A phenylalanine on a loop, flanked by a leucine and an aspartate, is the landmark of this site on a PTS EIIA type-2 domain-containing protein from Succinivibrionaceae. The binder is a nanobody.

Target sequence: MKILPKTLILSPLFCFSKKRLFEEIAETASQELSIPQEKLIKSLDNREKLGSTILFDGIALPHAAINSEENKSCAILSILNKPISFNSIDATPQHIDIAFAFFISKDQKYSDVEMMLKKLSQILSSSDLLNAMRLARNEINKLNQIINKIDDMLSKEDPKPDTEEQGIDEKSIEE

Starting nanobody: EVQLVESGGGVVQPGGSLRLSCVASRISVSEISLAWYRQTPGNQRDWLATIKSSGTITYADSVKGRFTVSRDNAKNTVYLQMNSLRPEDTALYYCRDTLLLYWGQGTLVTVSS

Predicted complex (target, then binder):
């Protein structure tokens, strides 16, 4: 993995609430990071209190900065068996069936984390990868291949739309 | 620091139209997924529509067919065109990138006879 941290998979995940989802995500990350589960849940909740991490198309990107030994970070890709209400303090709930959570070492620059999440949003916006994940819910090897594809795309320059060159966006300054 | 600023609110009669603007600075509207919300007093903010960086747009059922989102990359602006306005559309309207930590001040729309 060049850009993504070590990514663990919870698929299919059977849970029925955001609280239970965060408990499952944090339990898996706790084993990987050697950080108590309750501390990881609190970190996710504290980030969510600033604003919902719902993206679009039934995916959320829960994330938190953590204090980990040796700058260890991880991601947890959760693909739910059934959509859940993703409760938010600042907006009415929307439904999700995919959570791509990130626990990032505090030694990493926040601007680098923001850039990675921004590029991930662009990749997911312009591709069928979310639907591919849903179709592969029971297929761990395919999910790992999709994760590797995302990592490769994150390591590249900006992706292009379906049609080659959208003349408007790449026109020179004289316009 | 990234900012999204809402404007274009006002007072309009039922059946009227308004166009709201969401102007971005220090980030390109073509590189984010941007959502419109509205809020009435005492309630949480309701999601209305999302435009993805790809340009794909989704709408809440409550506004589908009456509200239209568009994007002008040259002006770094996303618009919400609101048609056939009803008194229940009276609210404070916000735009938001899902990865930003803050809400703006919003722009007030009042629909009254």
């Amino acid at each position: 993995m060049k850009i993504l941290p070590k990514t663990l998979i919870l698929s299919p995940l059977f849970c029925f609430s955001k609280k239970r989802l965060f408990e499952e995500i944090a339990e898996t990350a706790s084993q990987e990071l050697s950080i108590p589960q309750e501390k990881l849940i609190k970190s996710l909740d504290n980030r969510e209190k600033l604003g919902s991490t719902i993206l679009f198309d039934g995916i959320a990107l829960p994330h938190a900065a953590i204090n980990s030994e040796e700058n260890k970070s991880c991601a947890i890709l959760s693909i739910l068996n059934k959509p859940i209400s993703f409760n938010s303090i600042d907006a009415t709930p929307q439904h999700i069936d995919i959570a791509f959570a990130f626990f990032i070492s505090k030694d990493q620059k926040y601007s680098d984390v923001e850039m990675m999440l921004k590029k991930l949003s662009q990749i997911l916006s312009s591709s069928d990868l979310l639907n591919a994940m849903r179709l592969a819910r029971n297929e761990i090897n395919k999910l790992n291949q999709i994760i590797n594809k995302i990592d490769d795309m994150l390591s590249k320059e900006d992706p292009k739309p379906d049609t080659e060159e959208q003349g408007i966006d790449e026109k020179s300054i004289e316009e | 620091e990234v900012q999204l600023v809402e404007s274009g609110g006002g007072v309009v009669q039922p059946g009227g139209s308004l166009r709201l603007s969401c102007v971005a600075s220090r980030i390109s509207v073509s590189e984010i997924s941007l959502a419109w919300y509205r809020q009435t007093p005492g309630n949480q903010r309701d999601w209305l529509a999302t435009i993805k960086s790809s340009g794909t747009i989704t709408y809440a059922d409550s506004v589908k067919g009456r509200f239209t989102v568009s994007r002008d990359n040259a002006k770094n602006t996303v618009y919400l065109q609101m048609n056939s306005l009803r008194p229940e559309d009276t609210a404070l309207y916000y735009c938001r990138d899902t990865l930003l930590l803050y809400w703006g001040q919003g722009t007030l729309v009042t629909v009254s006879s």

Every structure here is a prediction, and every binding outcome is computed from those structures, with nothing measured. Residues are numbered sequentially along each chain, not by an antibody scheme.

In the starting model, the nanobody's three binding loops (CDR1 to CDR3) meet target Leu55, Phe56 and Asp57 and the nearby helices. Its framework lies against target Ser88 to Gln94. Each candidate is made from the running best, initially this design, and compared with it.

## Candidate 1: position 99

Leu99 in the binder's CDR3 rests against target Leu117. What does p.Leu99Gln do?

Computed binding goes down, and the model cannot place the nanobody reliably. Glutamine is close to leucine in size but ends in a polar amide, probably a poor partner for a hydrocarbon side chain. Leucine stays.

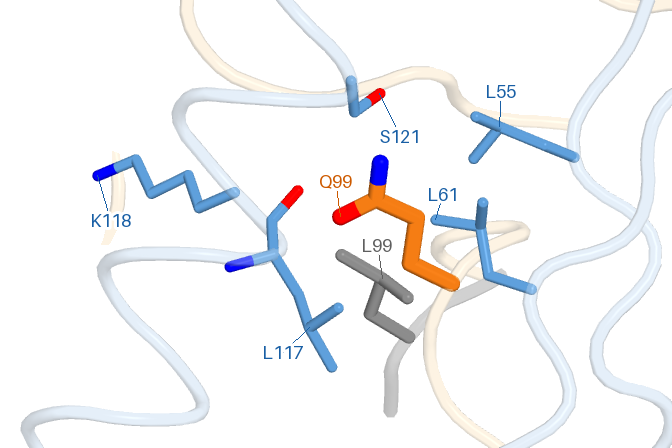
The p.Leu99Gln substitution overlaid on the earlier pose, with the old side chain gray, the new one orange, and target residues including Leu55, Leu117 and Lys118 blue. Here and below, any dashes link polar atoms that lie close in one sampled model; the discussion ignores those that don't recur across predictions.

## Candidate 2: position 33

In CDR1, binder Ser33 touches target Phe56. How does p.Ser33His fare?

Computed binding goes down, with no dependable pose to inspect. The larger ring may be hard to accommodate with the rest of the nanobody as it stands. The starting design remains the running best.

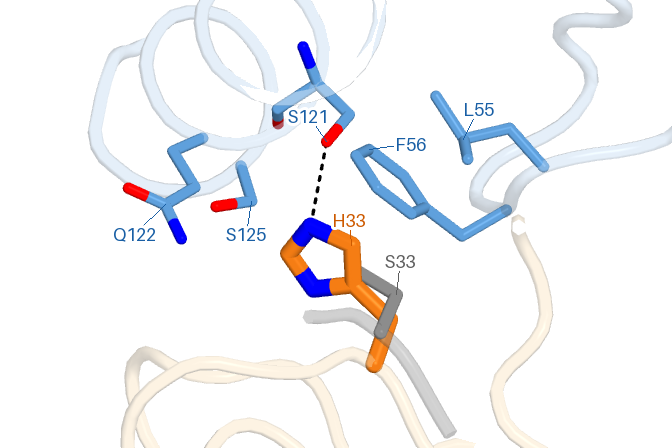
The p.Ser33His substitution with target Phe56, Ser121 and Gln122.

## Candidate 3: position 52

Binder Lys52, in CDR2, lies against target Phe56, Asp57 and Ser125 and forms a salt bridge with the aspartate. What follows from p.Lys52Asn?

Computed binding goes down, and the pose becomes uncertain. Short, neutral asparagine cannot form the salt bridge, and it likely loses the packing of lysine's long carbon chain too. Lysine is kept.

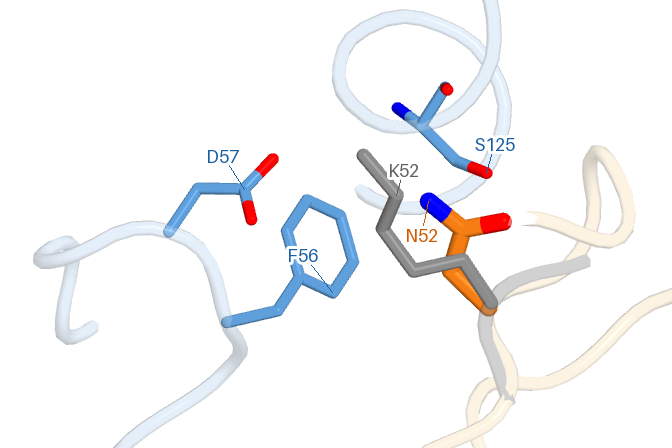
The p.Lys52Asn substitution overlaid on the earlier pose, beside target Phe56, Asp57 and Ser125.

## Candidate 4: position 53

The next binder residue, Ser53, hydrogen-bonds to target Ser125 through both backbone and side chain. What is the effect of p.Ser53Tyr?

With tyrosine, computed binding goes down and no clear arrangement emerges. The hydroxyl now sits at the end of a bulky ring, plausibly too far out to replace serine's bond. The substitution is dropped.

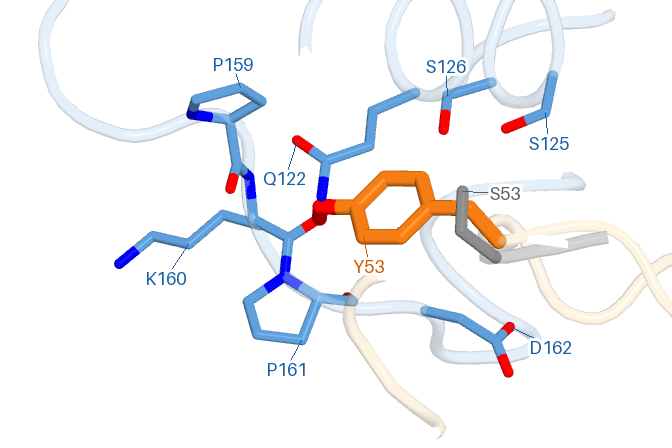
The p.Ser53Tyr substitution with target Gln122, Ser125 and Ser126.

## Candidate 5: positions 50 and 54

In the binder's CDR2, Thr50 grazes target Phe56, while Ser54 hydrogen-bonds to target Ser125 and touches Ser126. What happens with p.Thr50Arg and p.Ser54Gly together?

Computed binding goes down, leaving no trustworthy pose. Arginine might crowd the phenylalanine, and glycine removes a hydroxyl and may loosen the loop. Their effects cannot be separated, and neither is kept.

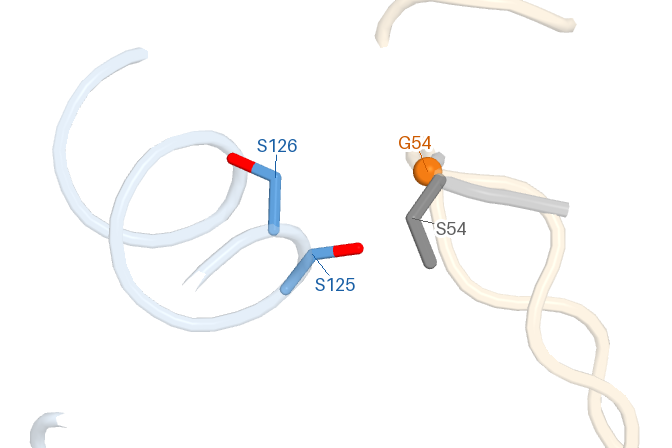
The p.Ser54Gly substitution overlaid on the earlier pose, beside target Ser125 and Ser126.

## Candidate 6: position 96

Binder Arg96, in CDR3, makes only glancing contact with target Gly51, Ser52 and Asp90. How does p.Arg96Lys compare?

Computed binding goes up. Lys96 has no consistent partner on the target, and binder Glu31 loses its packing against target Lys118, so the contacts do not explain the gain. Perhaps lysine's smaller tip fits more easily while keeping the positive charge. This candidate becomes the running best.

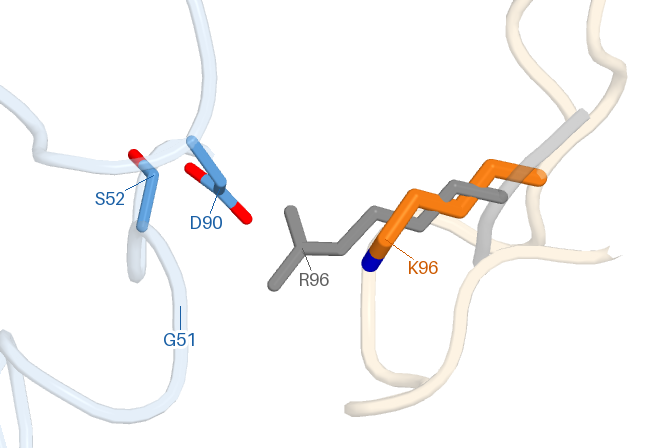
The p.Arg96Lys substitution with target Gly51, Ser52 and Asp90.

## Candidate 7: positions 54 and 101

Binder Ser54 touches target Ser125 and Ser126, bonding to the former's backbone, and Leu101 in CDR3 leans on target Arg47 and Leu50. What comes of p.Ser54Lys with p.Leu101Ala?

Computed binding goes down sharply, and the nanobody's placement is unresolved. Alanine probably falls short of the helix that leucine reaches, while lysine may be too long for serine's place. Either could be responsible, and both are discarded.

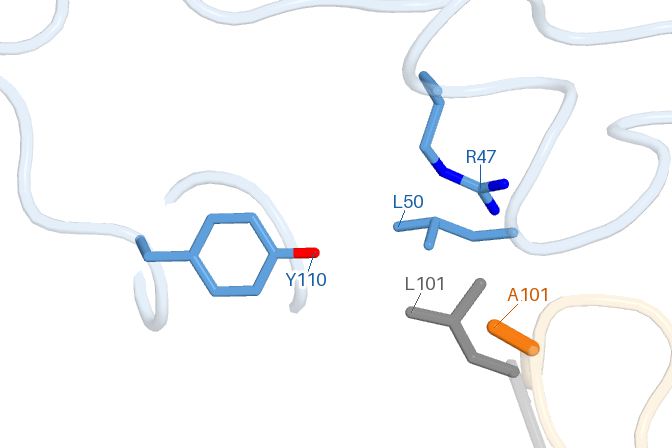
The p.Leu101Ala substitution with target Arg47, Leu50 and Tyr110.

## Candidate 8: position 52

Binder Lys52 still pairs with target Asp57 and lies along Phe56 and Ser125. What does p.Lys52Arg do?

Although the charge is preserved, computed binding goes down a long way, with no reliable pose. Together with the asparagine result, this suggests that the position depends on lysine's shape as well as its charge. Lysine stays.

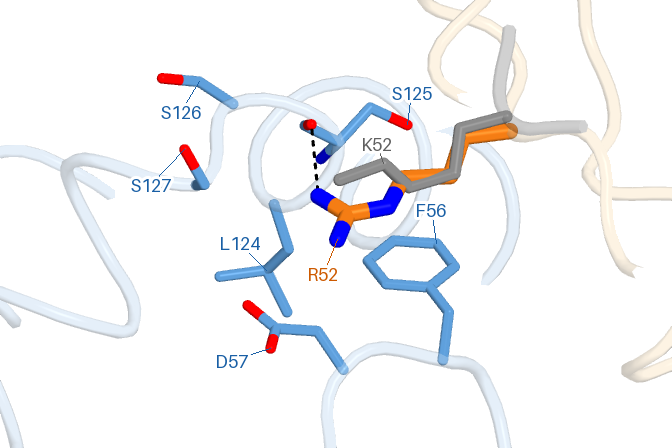
The p.Lys52Arg substitution with target Phe56, Asp57 and Ser125.

## Candidate 9: positions 31 and 53

The backbone of binder Glu31, in CDR1, hydrogen-bonds to target Gln122, and binder Ser53 bonds to target Ser125. How do p.Glu31Ile and p.Ser53Tyr fare together?

Computed binding goes down steeply, and the model offers no credible complex. Tyrosine has already been unfavorable alone and may be so again. Isoleucine also removes a negative charge near target Lys118, though its share of the loss is unknown. Neither is retained.

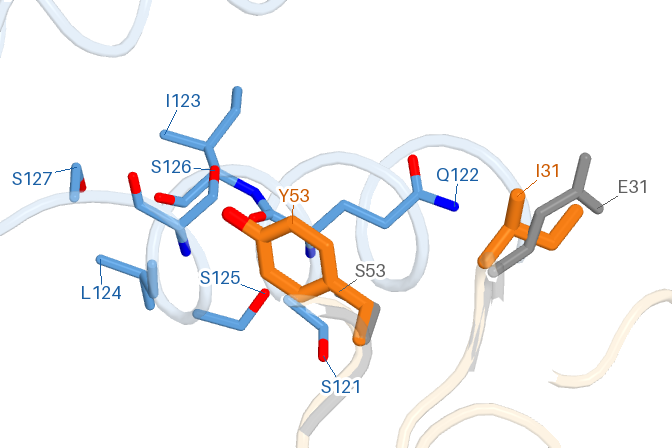
The p.Glu31Ile and p.Ser53Tyr substitutions overlaid on the earlier pose, along target Ser121 to Ser127.

## Candidate 10: positions 32 and 33

In the binder's CDR1, Ile32 has no lasting contact with the target, and Ser33 touches target Phe56. What follows from p.Ile32Tyr with p.Ser33His?

Computed binding goes up by a large margin. Tyr32 rests on target Lys118, while His33 packs against target Phe56 and Ser121 and hydrogen-bonds to that serine. The pose shifts: binder Tyr37 gains a hydrogen bond to target Gln94, binder Thr98 gains one to the backbone of target Leu55, and binder Gln44 loses its bond to the backbone of target Ile89.

An aromatic ring suits lysine's carbon chain, and histidine can serve both an aromatic neighbor and a hydroxyl. Yet histidine alone is unfavorable in candidate 2, so its value likely depends on Tyr32, Lys96 or both. The running best now carries all three.

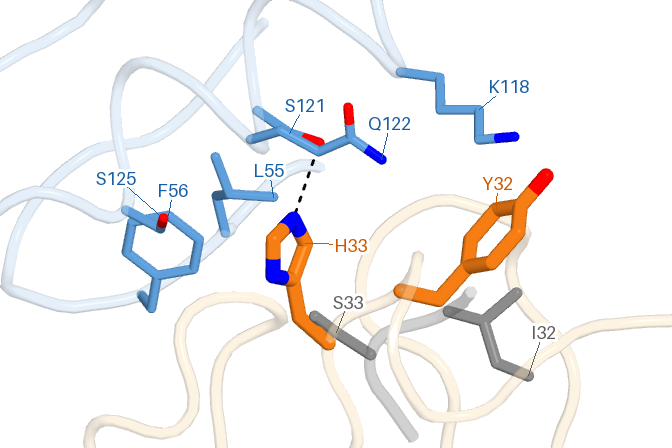
The p.Ile32Tyr and p.Ser33His substitutions with target Phe56, Lys118 and Ser121.

## Candidate 11: position 99

Binder Leu99 now nestles among target Leu55, Leu117 and Lys118. What is the effect of p.Leu99Arg?

Computed binding goes down heavily, and no pose can be trusted. Arginine would bring a positive charge between two leucines and beside a lysine, a likely mismatch on both grounds. The running best is unchanged.

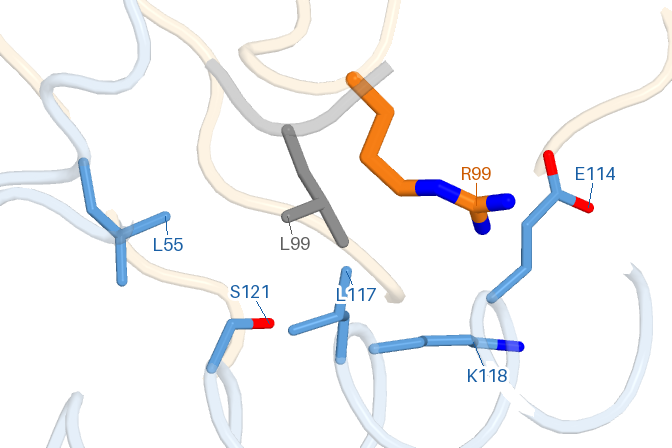
The p.Leu99Arg substitution overlaid on the earlier pose, near target Leu55, Leu117 and Lys118.

## Candidate 12: positions 32 and 99

Binder Tyr32 and Leu99 both touch target Lys118, and the leucine also meets target Leu55 and Leu117. What happens with p.Tyr32Ser and p.Leu99Thr?

For this pair, computed binding goes far down and the complex is poorly defined. Both new side chains are smaller and more polar, so lost packing is a reasonable explanation, though it cannot be assigned to either one. Both are set aside.

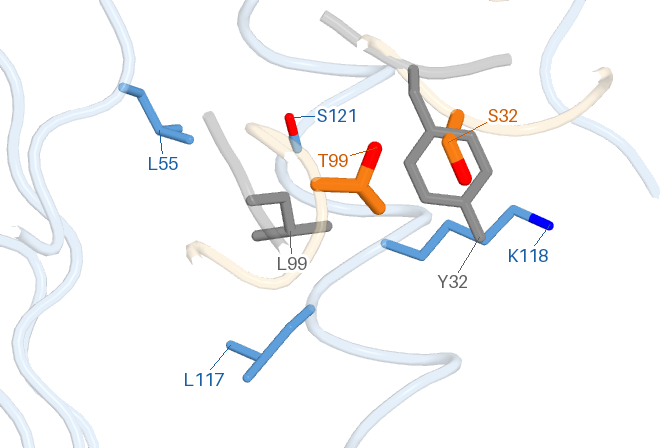
The p.Tyr32Ser and p.Leu99Thr substitutions with target Leu55, Leu117 and Lys118.

## Candidate 13: positions 28 and 98

Binder Ser28, in CDR1, has no regular target partner. Thr98, in CDR3, touches target Leu55 and bonds to its backbone. How does p.Ser28Tyr with p.Thr98Arg compare?

Computed binding goes down sharply, without a convincing pose. Long arginine is unlikely to reproduce threonine's close-range hydrogen bond, which makes it the likelier cause, but this pair alone cannot show that. Neither is carried forward.

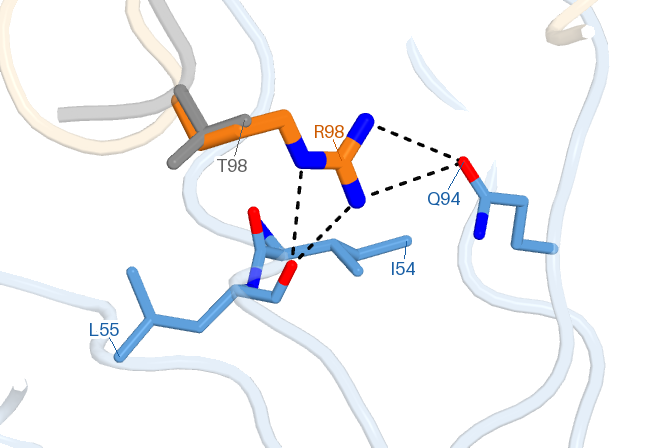
The p.Thr98Arg substitution with target Ile54, Leu55 and Gln94.

## Candidate 14: position 96

In the running best, binder Lys96 just brushes target Asp90. What does the reversion p.Lys96Arg do?

Computed binding goes down greatly, and the pose is no longer dependable. Lysine is thus preferred to arginine with either version of CDR1, and it stays. Its faint contact does not explain so large an effect, which might arise through the shape of CDR3.

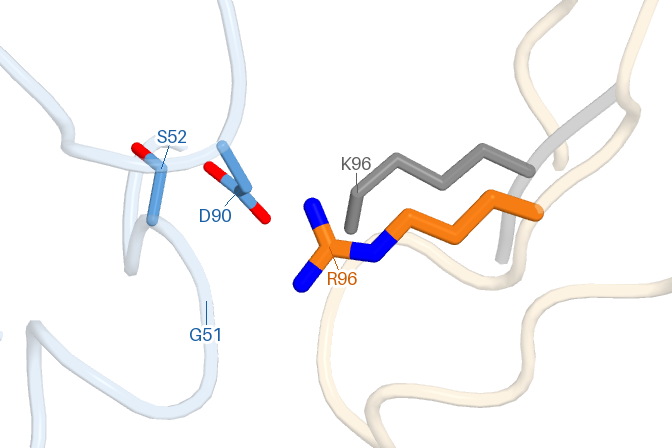
The p.Lys96Arg substitution with target Gly51, Ser52 and Asp90.

## Candidate 15: position 32

Binder Tyr32 lies against target Lys118. What comes of p.Tyr32Leu?

With leucine, computed binding goes down steeply and the model finds no reliable placement. This single substitution shows that tyrosine matters in the running best, where it remains. Hydrophobicity alone seems insufficient, and the ring's reach or flat face may be what counts.

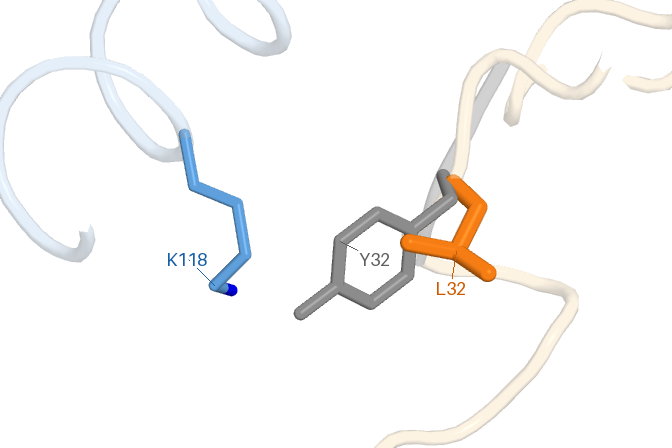
The p.Tyr32Leu substitution with target Lys118.

## Candidate 16: position 28

Binder Ser28 makes no persistent contact with the target. How does p.Ser28Tyr fare by itself?

Computed binding goes down. Tyr28 finds no steady partner either, so the contacts leave the loss unexplained. The drop is milder than in candidate 13, suggesting that p.Thr98Arg adds harm of its own there. Serine is kept.

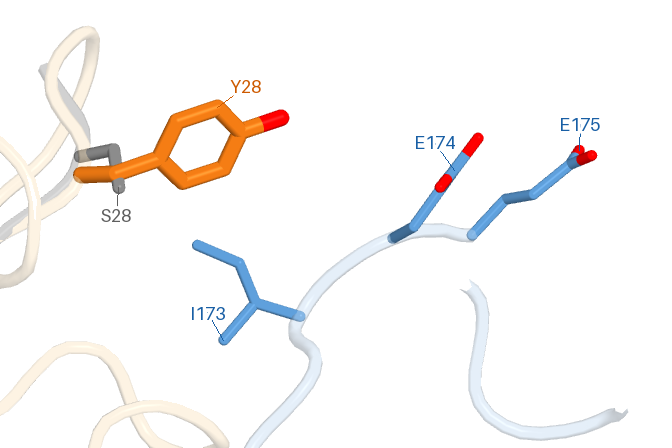
The p.Ser28Tyr substitution with target Ile173, Glu174 and Glu175.

## Candidate 17: positions 54 and 99

Binder Ser54 now only skims target Ser125, while binder Leu99 sits against target Leu55, Leu117 and Lys118. What follows from p.Ser54Val with p.Leu99Asn?

Computed binding goes down by a wide margin, and the arrangement is uncertain. A polar amide in the leucine patch is a plausible cause, in line with the other replacements of Leu99, although valine may contribute. Both are dropped.

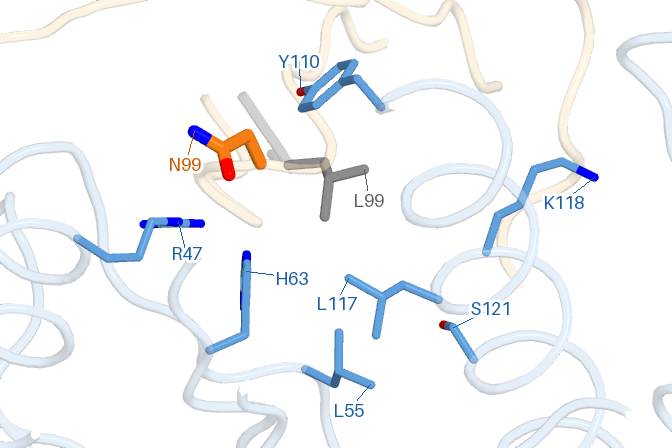
The p.Leu99Asn substitution with target Leu55, Leu117 and Lys118.

## Candidate 18: positions 33 and 52

Binder His33 and Lys52 both contact target Phe56, with the histidine hydrogen-bonded to target Ser121 and the lysine paired with target Asp57. What happens with p.His33Leu and p.Lys52Tyr?

Computed binding goes down severely, with no firm pose. Leucine's side chain cannot hydrogen-bond and tyrosine cannot form the salt bridge, so either loss could account for the result. The running best stands.

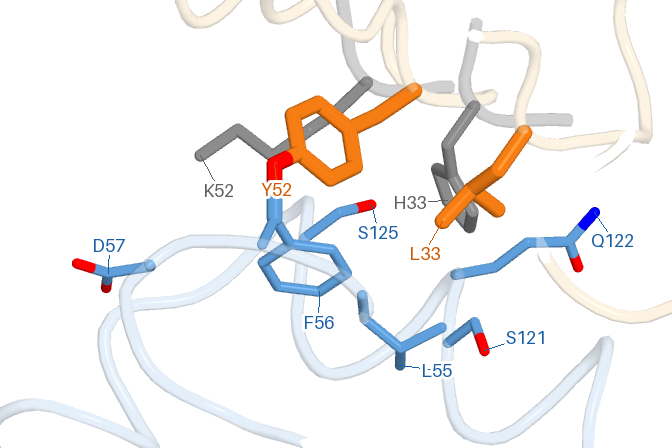
The p.His33Leu and p.Lys52Tyr substitutions with target Phe56, Asp57 and Ser121.

## What the predictions favor

The best design overall is candidate 10, which carries p.Ile32Tyr, p.Ser33His and p.Arg96Lys. Its computed binding is far above that of the start, and its interface is predicted with moderate confidence.

Final nanobody: EVQLVESGGGVVQPGGSLRLSCVASRISVSEYHLAWYRQTPGNQRDWLATIKSSGTITYADSVKGRFTVSRDNAKNTVYLQMNSLRPEDTALYYCKDTLLLYWGQGTLVTVSS

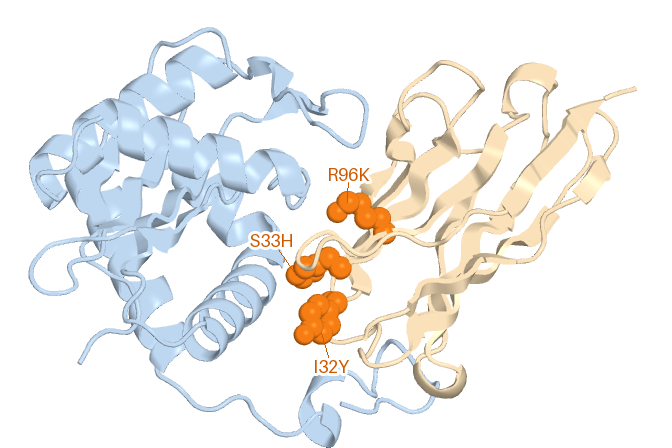
The final complex, with the target pale blue, the binder pale orange and the side chains that differ from the start as orange spheres.

Around target Phe56, the predictions favor side chains that combine packing with a polar bond: binder His33 reaching target Ser121, and binder Lys52 reaching target Asp57. The histidine is favored in the company of an aromatic Tyr32, which rests on target Lys118, and of lysine at binder position 96, whose advantage the contacts do not explain. Binder Glu31 adds a salt bridge to target Lys118.

In CDR3, they favor a small hydrogen-bonding Thr98 at target Leu55, a nonpolar Leu99 against target Leu55 and Leu117, and probably a leucine at 101 for target Arg47 and Leu50. Binder framework residues Tyr37, Gln44 to Trp47 and Trp103 hold the target's Ser88 to Gln94 segment, though no candidate tests them.

The predictions argue against polar or charged residues at binder position 99, tyrosine at 28 or 53, leucine at 32, and probably arginine at 98. They also disfavor arginine at 52 and 96, where keeping the positive charge is not enough to preserve computed binding.